A tryptophan sits in a loop of this bacterial GIY-YIG nuclease family protein, on a surface it shares with several arginines and lysines. That surface was the target for a series of nanobody variants. Nothing was tested at the bench: every structure and every effect on binding was predicted by a model.

Target sequence: MKEHRYFVYILTNAGRTVLYTGVTNDLARRLQEHAGGTHDGFTKKYRVRHLLYYEEFGWIQEAIAREKQIKSWPRRRKEALVGSVNPGWVFLEGSFRNVIPGDKP

Starting nanobody: EVQLLESGGGEVQPGGSLRLSCAASGFTISDYAMHWYRQAPGKQREWVSTILENGNTFYAESVKGRFTISRDNAKNTLYLQMSSLRAEDTAVYYCARNDPDEDGPAVWGQGTLVTVKP

Backbone model:
């Protein structure tokens, strides 16, 4: 049985000056794309590639609704969400990199 | 009017120390993420350090262990304590306030020059 997994996530740059919210069905692949600079636009312009937060969903419609909700928030509210589970604001992508075959630093 | 005013720059020998100050007016410094940036001659402005509203601090790898960001909320002032200074730290240093949205820093000071003698 194939599992359907969807992720809503928040990325930042090294300075934590910018927060980016996205949704994907393959968080590991998406993080690799951001790290490699293959995603144009906002995330490339601000070098936004570090994972601060994610939520997993079984249904795409729930993930999309959540992603839209978070995107609508002022920064202070996104900061509170991140801090609720990641109070040190540590970069989480290393955990995914270690389990992703072929990932390059 | 929202303003940031840096001070404390000057000449220093390698291995020396300086403390930079950034006096804020027109807003409460603890309500915003605050940053230090620097710009060396002929180079782009680069991020140096950040202090978040919750007090968490972060540093560029090139300054980690040598620089400390802090704030004094009673004086509405941001600080950068620099130690073990190197020639590569020579730059104009700027403090910046983050945008309340996700667009990054939006308010900048005029800068203060730090020169580390060769």

Numbering runs sequentially along each chain, without an antibody scheme. All mutations were in the nanobody, and each variant was built on the best design so far, called the working design.

## Design 1: L52Y

Leu52, in the CDR2 loop, rested against the target's Trp89. As a variant of the starting design, L52Y was a far weaker predicted binder. No reliable complex emerged, perhaps because tyrosine was too bulky for the space.

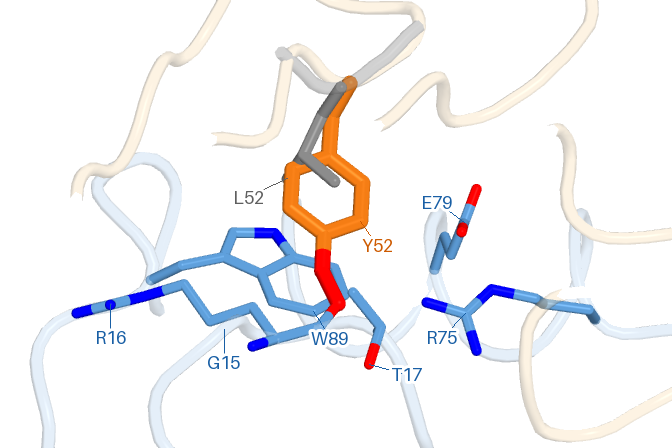
L52Y near the target's Arg16 and Trp89, with the old side chain gray, the new one orange and target residues blue. These views use one predicted model apiece and draw its polar contacts as dashes; some don't hold up in repeat predictions, and the text doesn't count them.

## Design 2: D31L and E102H

Asp31 in CDR1 grazed the target's Arg76, while Glu102 in CDR3 had no steady partner. So here's the deal with this variant: it was predicted to bind about the same. Leu31 made a backbone hydrogen bond to Arg76 and His102 brushed the target's Arg75, apparently for little net gain.

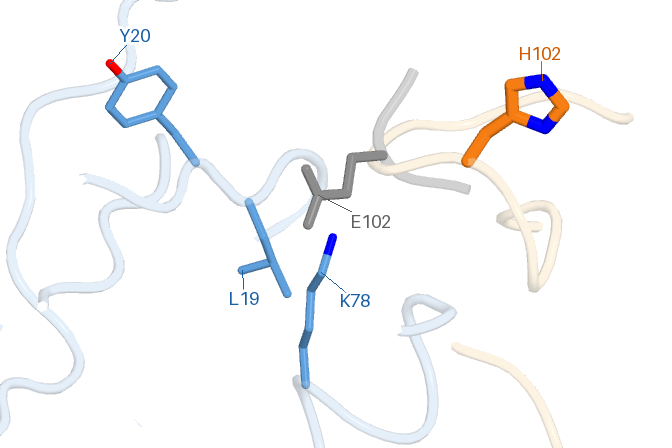
E102H beside the target's Leu19, Tyr20 and Lys78.

## Design 3: F58Q

Phe58 in CDR2 lay against the target's Arg16 and Trp89. F58Q made for a far worse predicted binder, which could not be placed with confidence. Glutamine probably lacked the broad, flat face that suits both arginine and tryptophan.

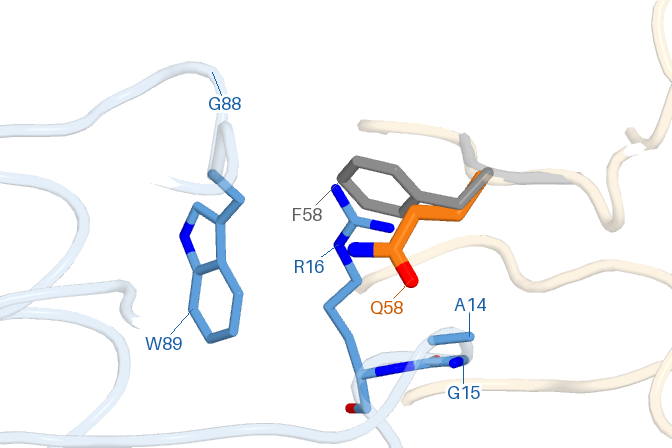
F58Q laid onto the earlier design's pose, near the target's Arg16 and Trp89.

## Design 4: F58L and E102D

Leucine replaced the same ring beside the target's Arg16 and Trp89, and the unengaged Glu102 was shortened. Predicted binding after the pair was far weaker, with no dependable pose. Losing the ring was the likelier cause, though this design could not separate the two mutations.

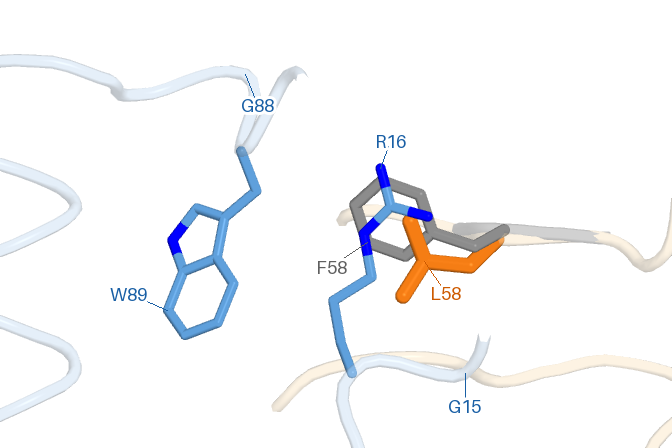
F58L overlaid on the earlier pose, by the target's Arg16, Gly88 and Trp89.

## Design 5: N56L and P100D

Asn56 in CDR2 hydrogen-bonded to the backbone of the target's Pro87, and Pro100 in CDR3 shared a backbone-to-backbone hydrogen bond with its Arg75. What these mutations produced was much tighter predicted binding, and this became the working design.

Leu56 settled against the target's Gly88 and Trp89. Asp100 kept the backbone bond, packed against the target's Pro74 and formed a salt bridge with its Arg76. The nanobody's Tyr32 and Trp47 also gained contacts with the target's Arg76 and Thr17, respectively. Covering a tryptophan with leucine and placing an acid near arginines both plausibly helped, but neither could claim the credit alone.

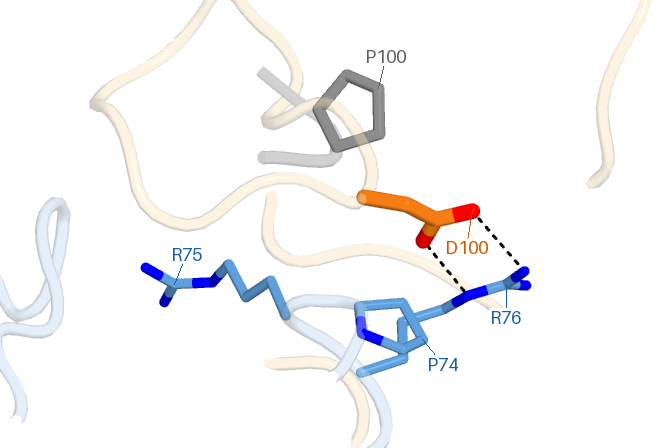
P100D with the target's Pro74, Arg75 and Arg76.

## Design 6: D100E

Asp100 touched the target's Pro74, Arg75 and Arg76. As a variant of the working design, D100E was predicted to be about equally effective. The longer glutamate kept only the backbone bond to Arg75, suggesting that the packing and salt bridge were dispensable.

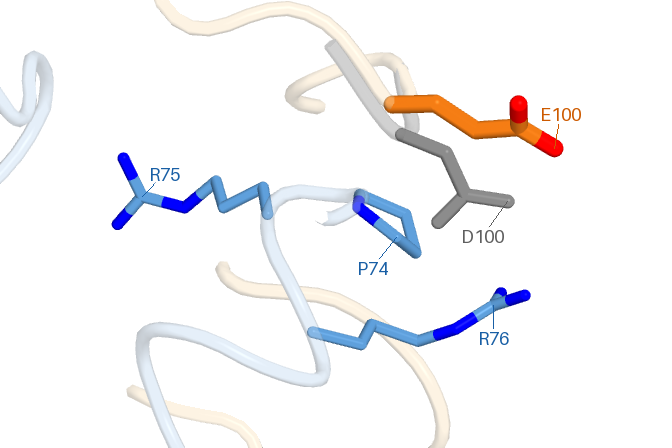
D100E alongside the target's Pro74, Arg75 and Arg76.

## Design 7: G104Y

Gly104 in CDR3 skimmed the target's Thr17 and Val18. The deal with G104Y was that modelled binding stayed about the same. Tyrosine leaned on Val18, but the nanobody's Asp100 lost its packing against the target's Pro74, possibly an even trade.

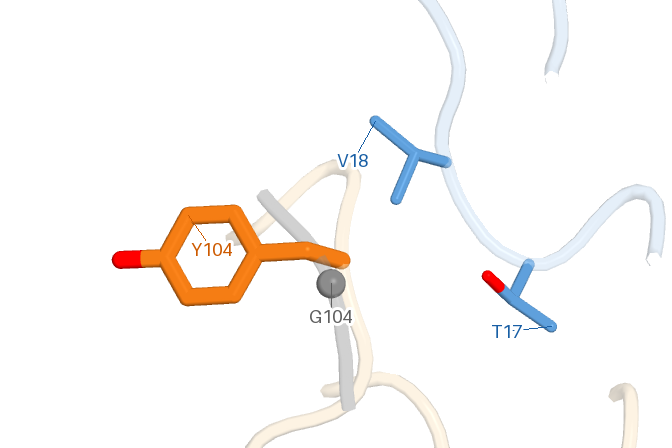
G104Y next to the target's Thr17 and Val18.

## Design 8: D101Y and G104N

In CDR3, Asp101 lightly touched the target's Arg75, as Gly104 did its Thr17 and Val18. The pair made for a worse predicted binder. Tyr101 found no lasting partner and Asn104 remained marginal, so the contacts did not explain the drop.

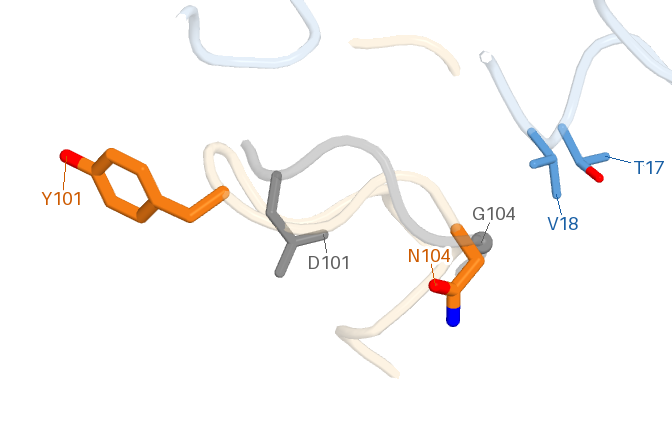
D101Y and G104N, with the target's Thr17 and Val18.

## Design 9: L52H

Histidine took over from Leu52, which sat against the target's Trp89. Computed binding after L52H was far weaker, and no trustworthy pose remained. Taken with the tyrosine result, this suggested a spot poorly suited to rigid rings bearing polar atoms.

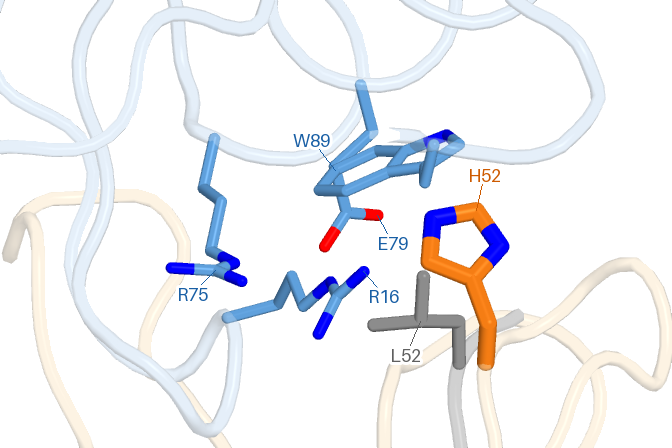
L52H among the target's Arg16, Arg75, Glu79 and Trp89.

## Design 10: D100A and E102Y

In the working design, Asp100 contacted the target's Pro74, Arg75 and Arg76, and Glu102 formed a salt bridge with its Lys78. What replacing both acids produced was weaker predicted binding. Ala100 kept just the backbone bond, while Tyr102 grazed the target's Tyr46 and Arg75. Removing two negative charges beside a basic patch probably hurt, though neither mutation was tested alone.

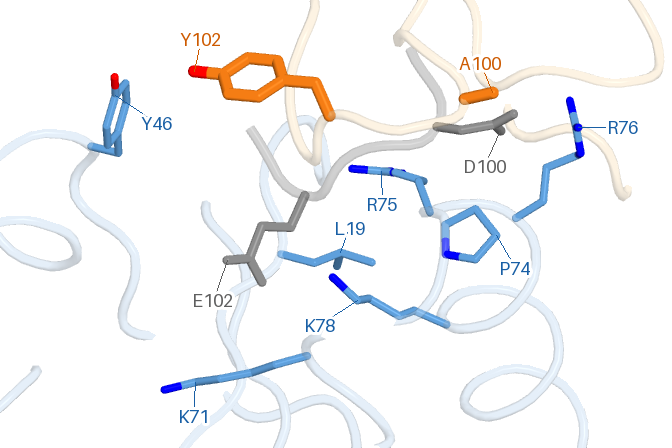
D100A and E102Y near the target's Tyr46, Arg75, Arg76 and Lys78.

## Design 11: D31E and N54I

Asp31 had a glancing contact with the target's Arg76, as did CDR2's Asn54 with the target's Pro87 and Trp89. This variant was modelled as roughly the working design's equal. Glu31 had no steady contact and Ile54 only brushed Trp89, so both positions looked peripheral.

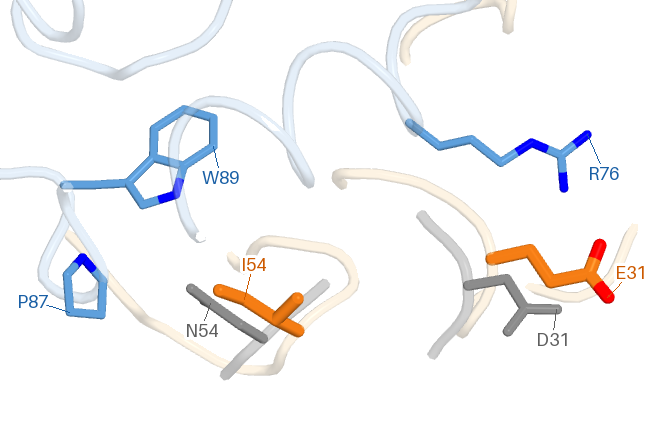
N54I and D31E with the target's Arg76, Pro87 and Trp89.

## Design 12: F58L

Phe58 packed against the target's Arg16 in the working design. Here's the deal with F58L on its own: it was predicted to bind far worse. Leucine still reached Arg16, but the nanobody's framework residue Trp47 lost its packing against the target's Thr17. Hydrophobicity alone seemed insufficient, and the ring may also have helped seat its neighbors.

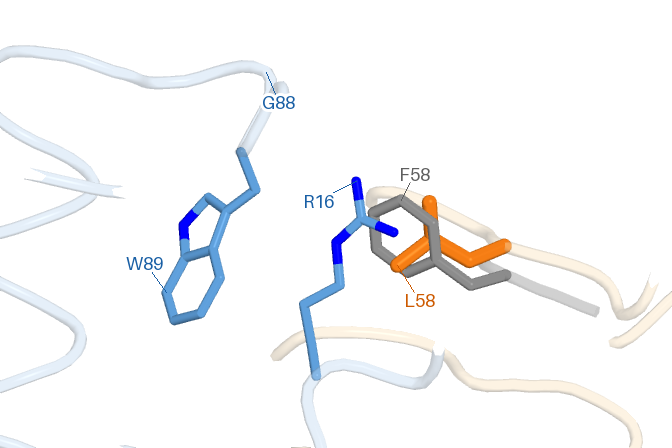
F58L beside the target's Arg16, Gly88 and Trp89.

## Design 13: Y32V and F58R

Tyr32 in CDR1 lay against the target's Arg76, and Phe58 against its Arg16. Exchanging both rings made for a far worse predicted binder, without a credible pose. Arg58 may have been repelled by the target's Arg16, but losing phenylalanine was already costly, and Val32's share was unknown.

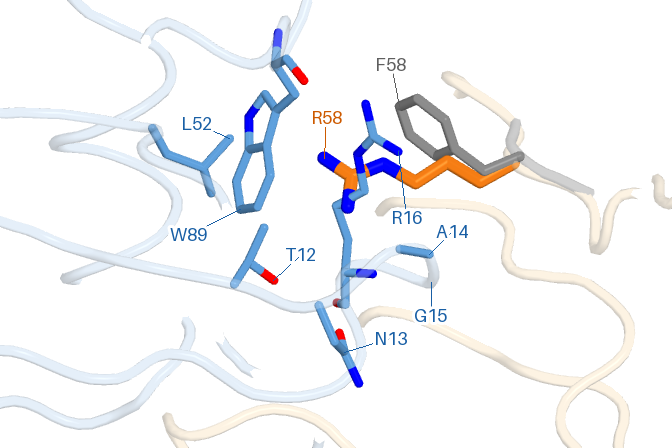
F58R laid onto the earlier pose, near the target's Gly15, Arg16 and Trp89.

## Design 14: L56E

Leu56 covered the target's Gly88 and Trp89. Predicted binding after L56E was far weaker, and the nanobody could not be confidently positioned. Pressing a charge against that patch would likely strip away its water with little compensation.

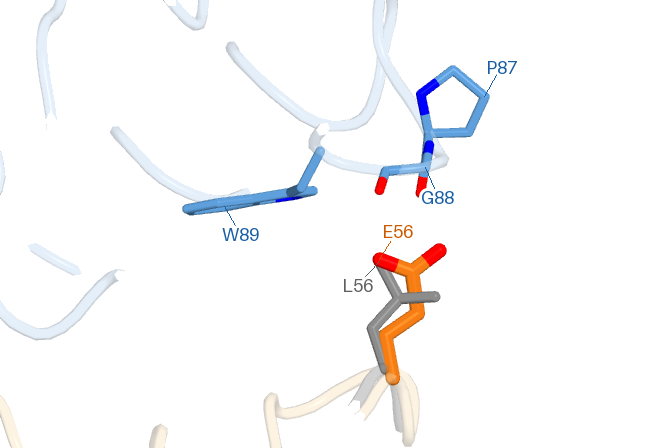
L56E overlaid on the earlier pose, by the target's Pro87, Gly88 and Trp89.

## Design 15: D101E

Asp101 only just reached the target's Arg75. What D101E produced was essentially unaltered binding in the model. Glu101 had no steady partner, which suggested a minor role. The nanobody's Trp47 again lost its packing against the target's Thr17, so that loss alone probably did not explain F58L.

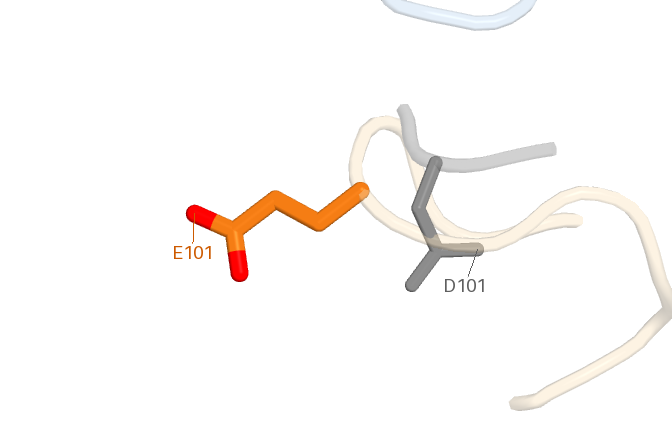
D101E, with no target residue close enough to be drawn.

## Design 16: L56F and G104P

Leu56 rested on the target's Gly88 and Trp89, while Gly104 skimmed its Thr17 and Val18. Relative to the working design, this variant was a weaker predicted binder.

Phe56 contacted the target's Pro87 and Gly88 but left Trp89, and Pro104 met the target's Val18 and Tyr46. The nanobody's Asn54 gained a hydrogen bond to the Pro87 backbone. Uncovering the tryptophan or stiffening CDR3 could have outweighed those additions.

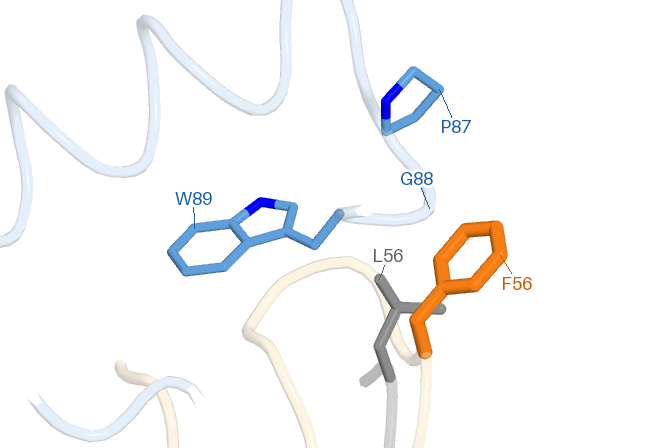
L56F with the target's Pro87, Gly88 and Trp89.

## Design 17: A33S

Ala33 in CDR1 made only faint contact with the target's Arg75 and Glu79. The deal with A33S was better predicted binding, and it became the working design.

Serine hydrogen-bonded to Glu79, a likely source of the gain, since a small hydroxyl can satisfy a carboxylate without crowding it. CDR3's contacts shifted too. Glu102 gained packing against the target's Leu19 and Tyr20 and a hydrogen bond to its Thr21 backbone, while Asp100 lost its salt bridge to the target's Arg76.

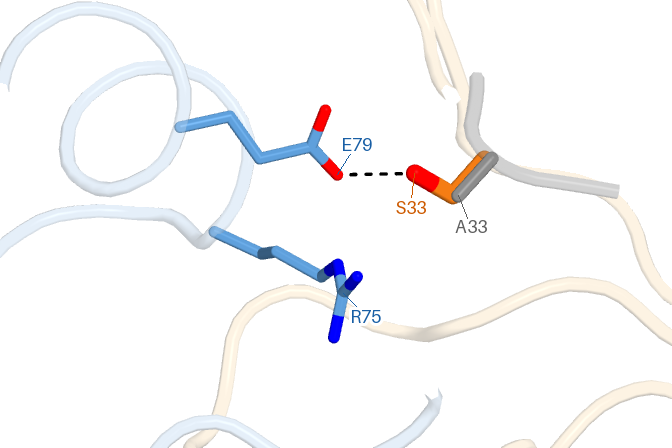
A33S beside the target's Arg75 and Glu79.

## Design 18: N98L

Asn98 in CDR3 hydrogen-bonded to the backbone of the target's Thr17 and leaned on its Arg75. N98L made for a far worse predicted binder.

Leucine touched both residues but could not supply that bond. The nanobody's Asp100 lost its hold on the target's Pro74 and Arg75, and its Glu102 left the target's Leu19, although its Asp101 picked up the target's Leu19 and Lys78. Asparagine's bond had probably anchored the loop.

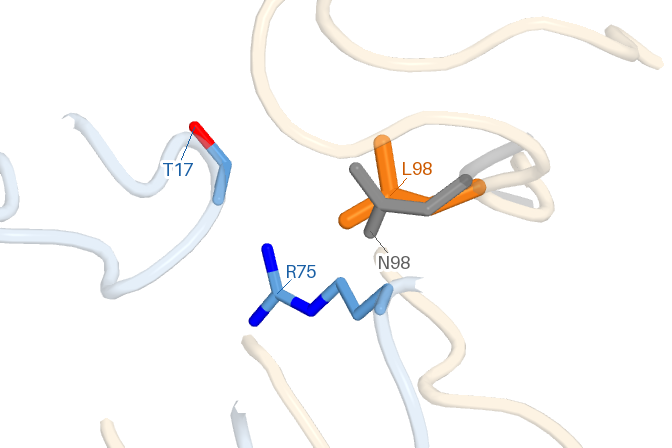
N98L with the target's Thr17 and Arg75.

## What this target wants

Design 17 was the best overall, carrying A33S, N56L and P100D. It had a confidently modelled interface and was predicted to bind far better than the start.

Final nanobody: EVQLLESGGGEVQPGGSLRLSCAASGFTISDYSMHWYRQAPGKQREWVSTILENGLTFYAESVKGRFTISRDNAKNTLYLQMSSLRAEDTAVYYCARNDDDEDGPAVWGQGTLVTVKP

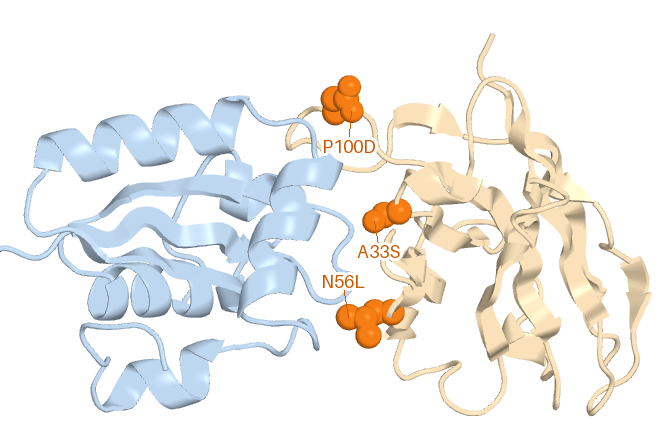
The whole final complex, with the target pale blue, the nanobody pale orange and side chains that differ from the start as orange spheres.

The predictions favored a closely fitted nonpolar group around the target's Trp89: leucines at nanobody positions 52 and 56, and phenylalanine at 58, which also met the target's Arg16. Nearby, the nanobody's His35, Trp47, Thr50 and Pro105 contacted the target's Ala14 to Thr17 loop, but were never varied.

They also favored small, well-placed polar side chains, with Ser33 bonding to the target's Glu79 and Asn98 to its Thr17 backbone. Acids at nanobody positions 100 and 102 appeared to suit the target's basic stretch from Arg75 to Lys78, though no single salt bridge was shown to be essential. Nanobody positions 31, 54, 101 and 104 tolerated some changes without benefit.

The changes to avoid in the nanobody, according to the predictions, were tyrosine or histidine at 52, glutamate at 56, losing the ring at 58, and trading the hydrogen bond at 98 for hydrophobic contact.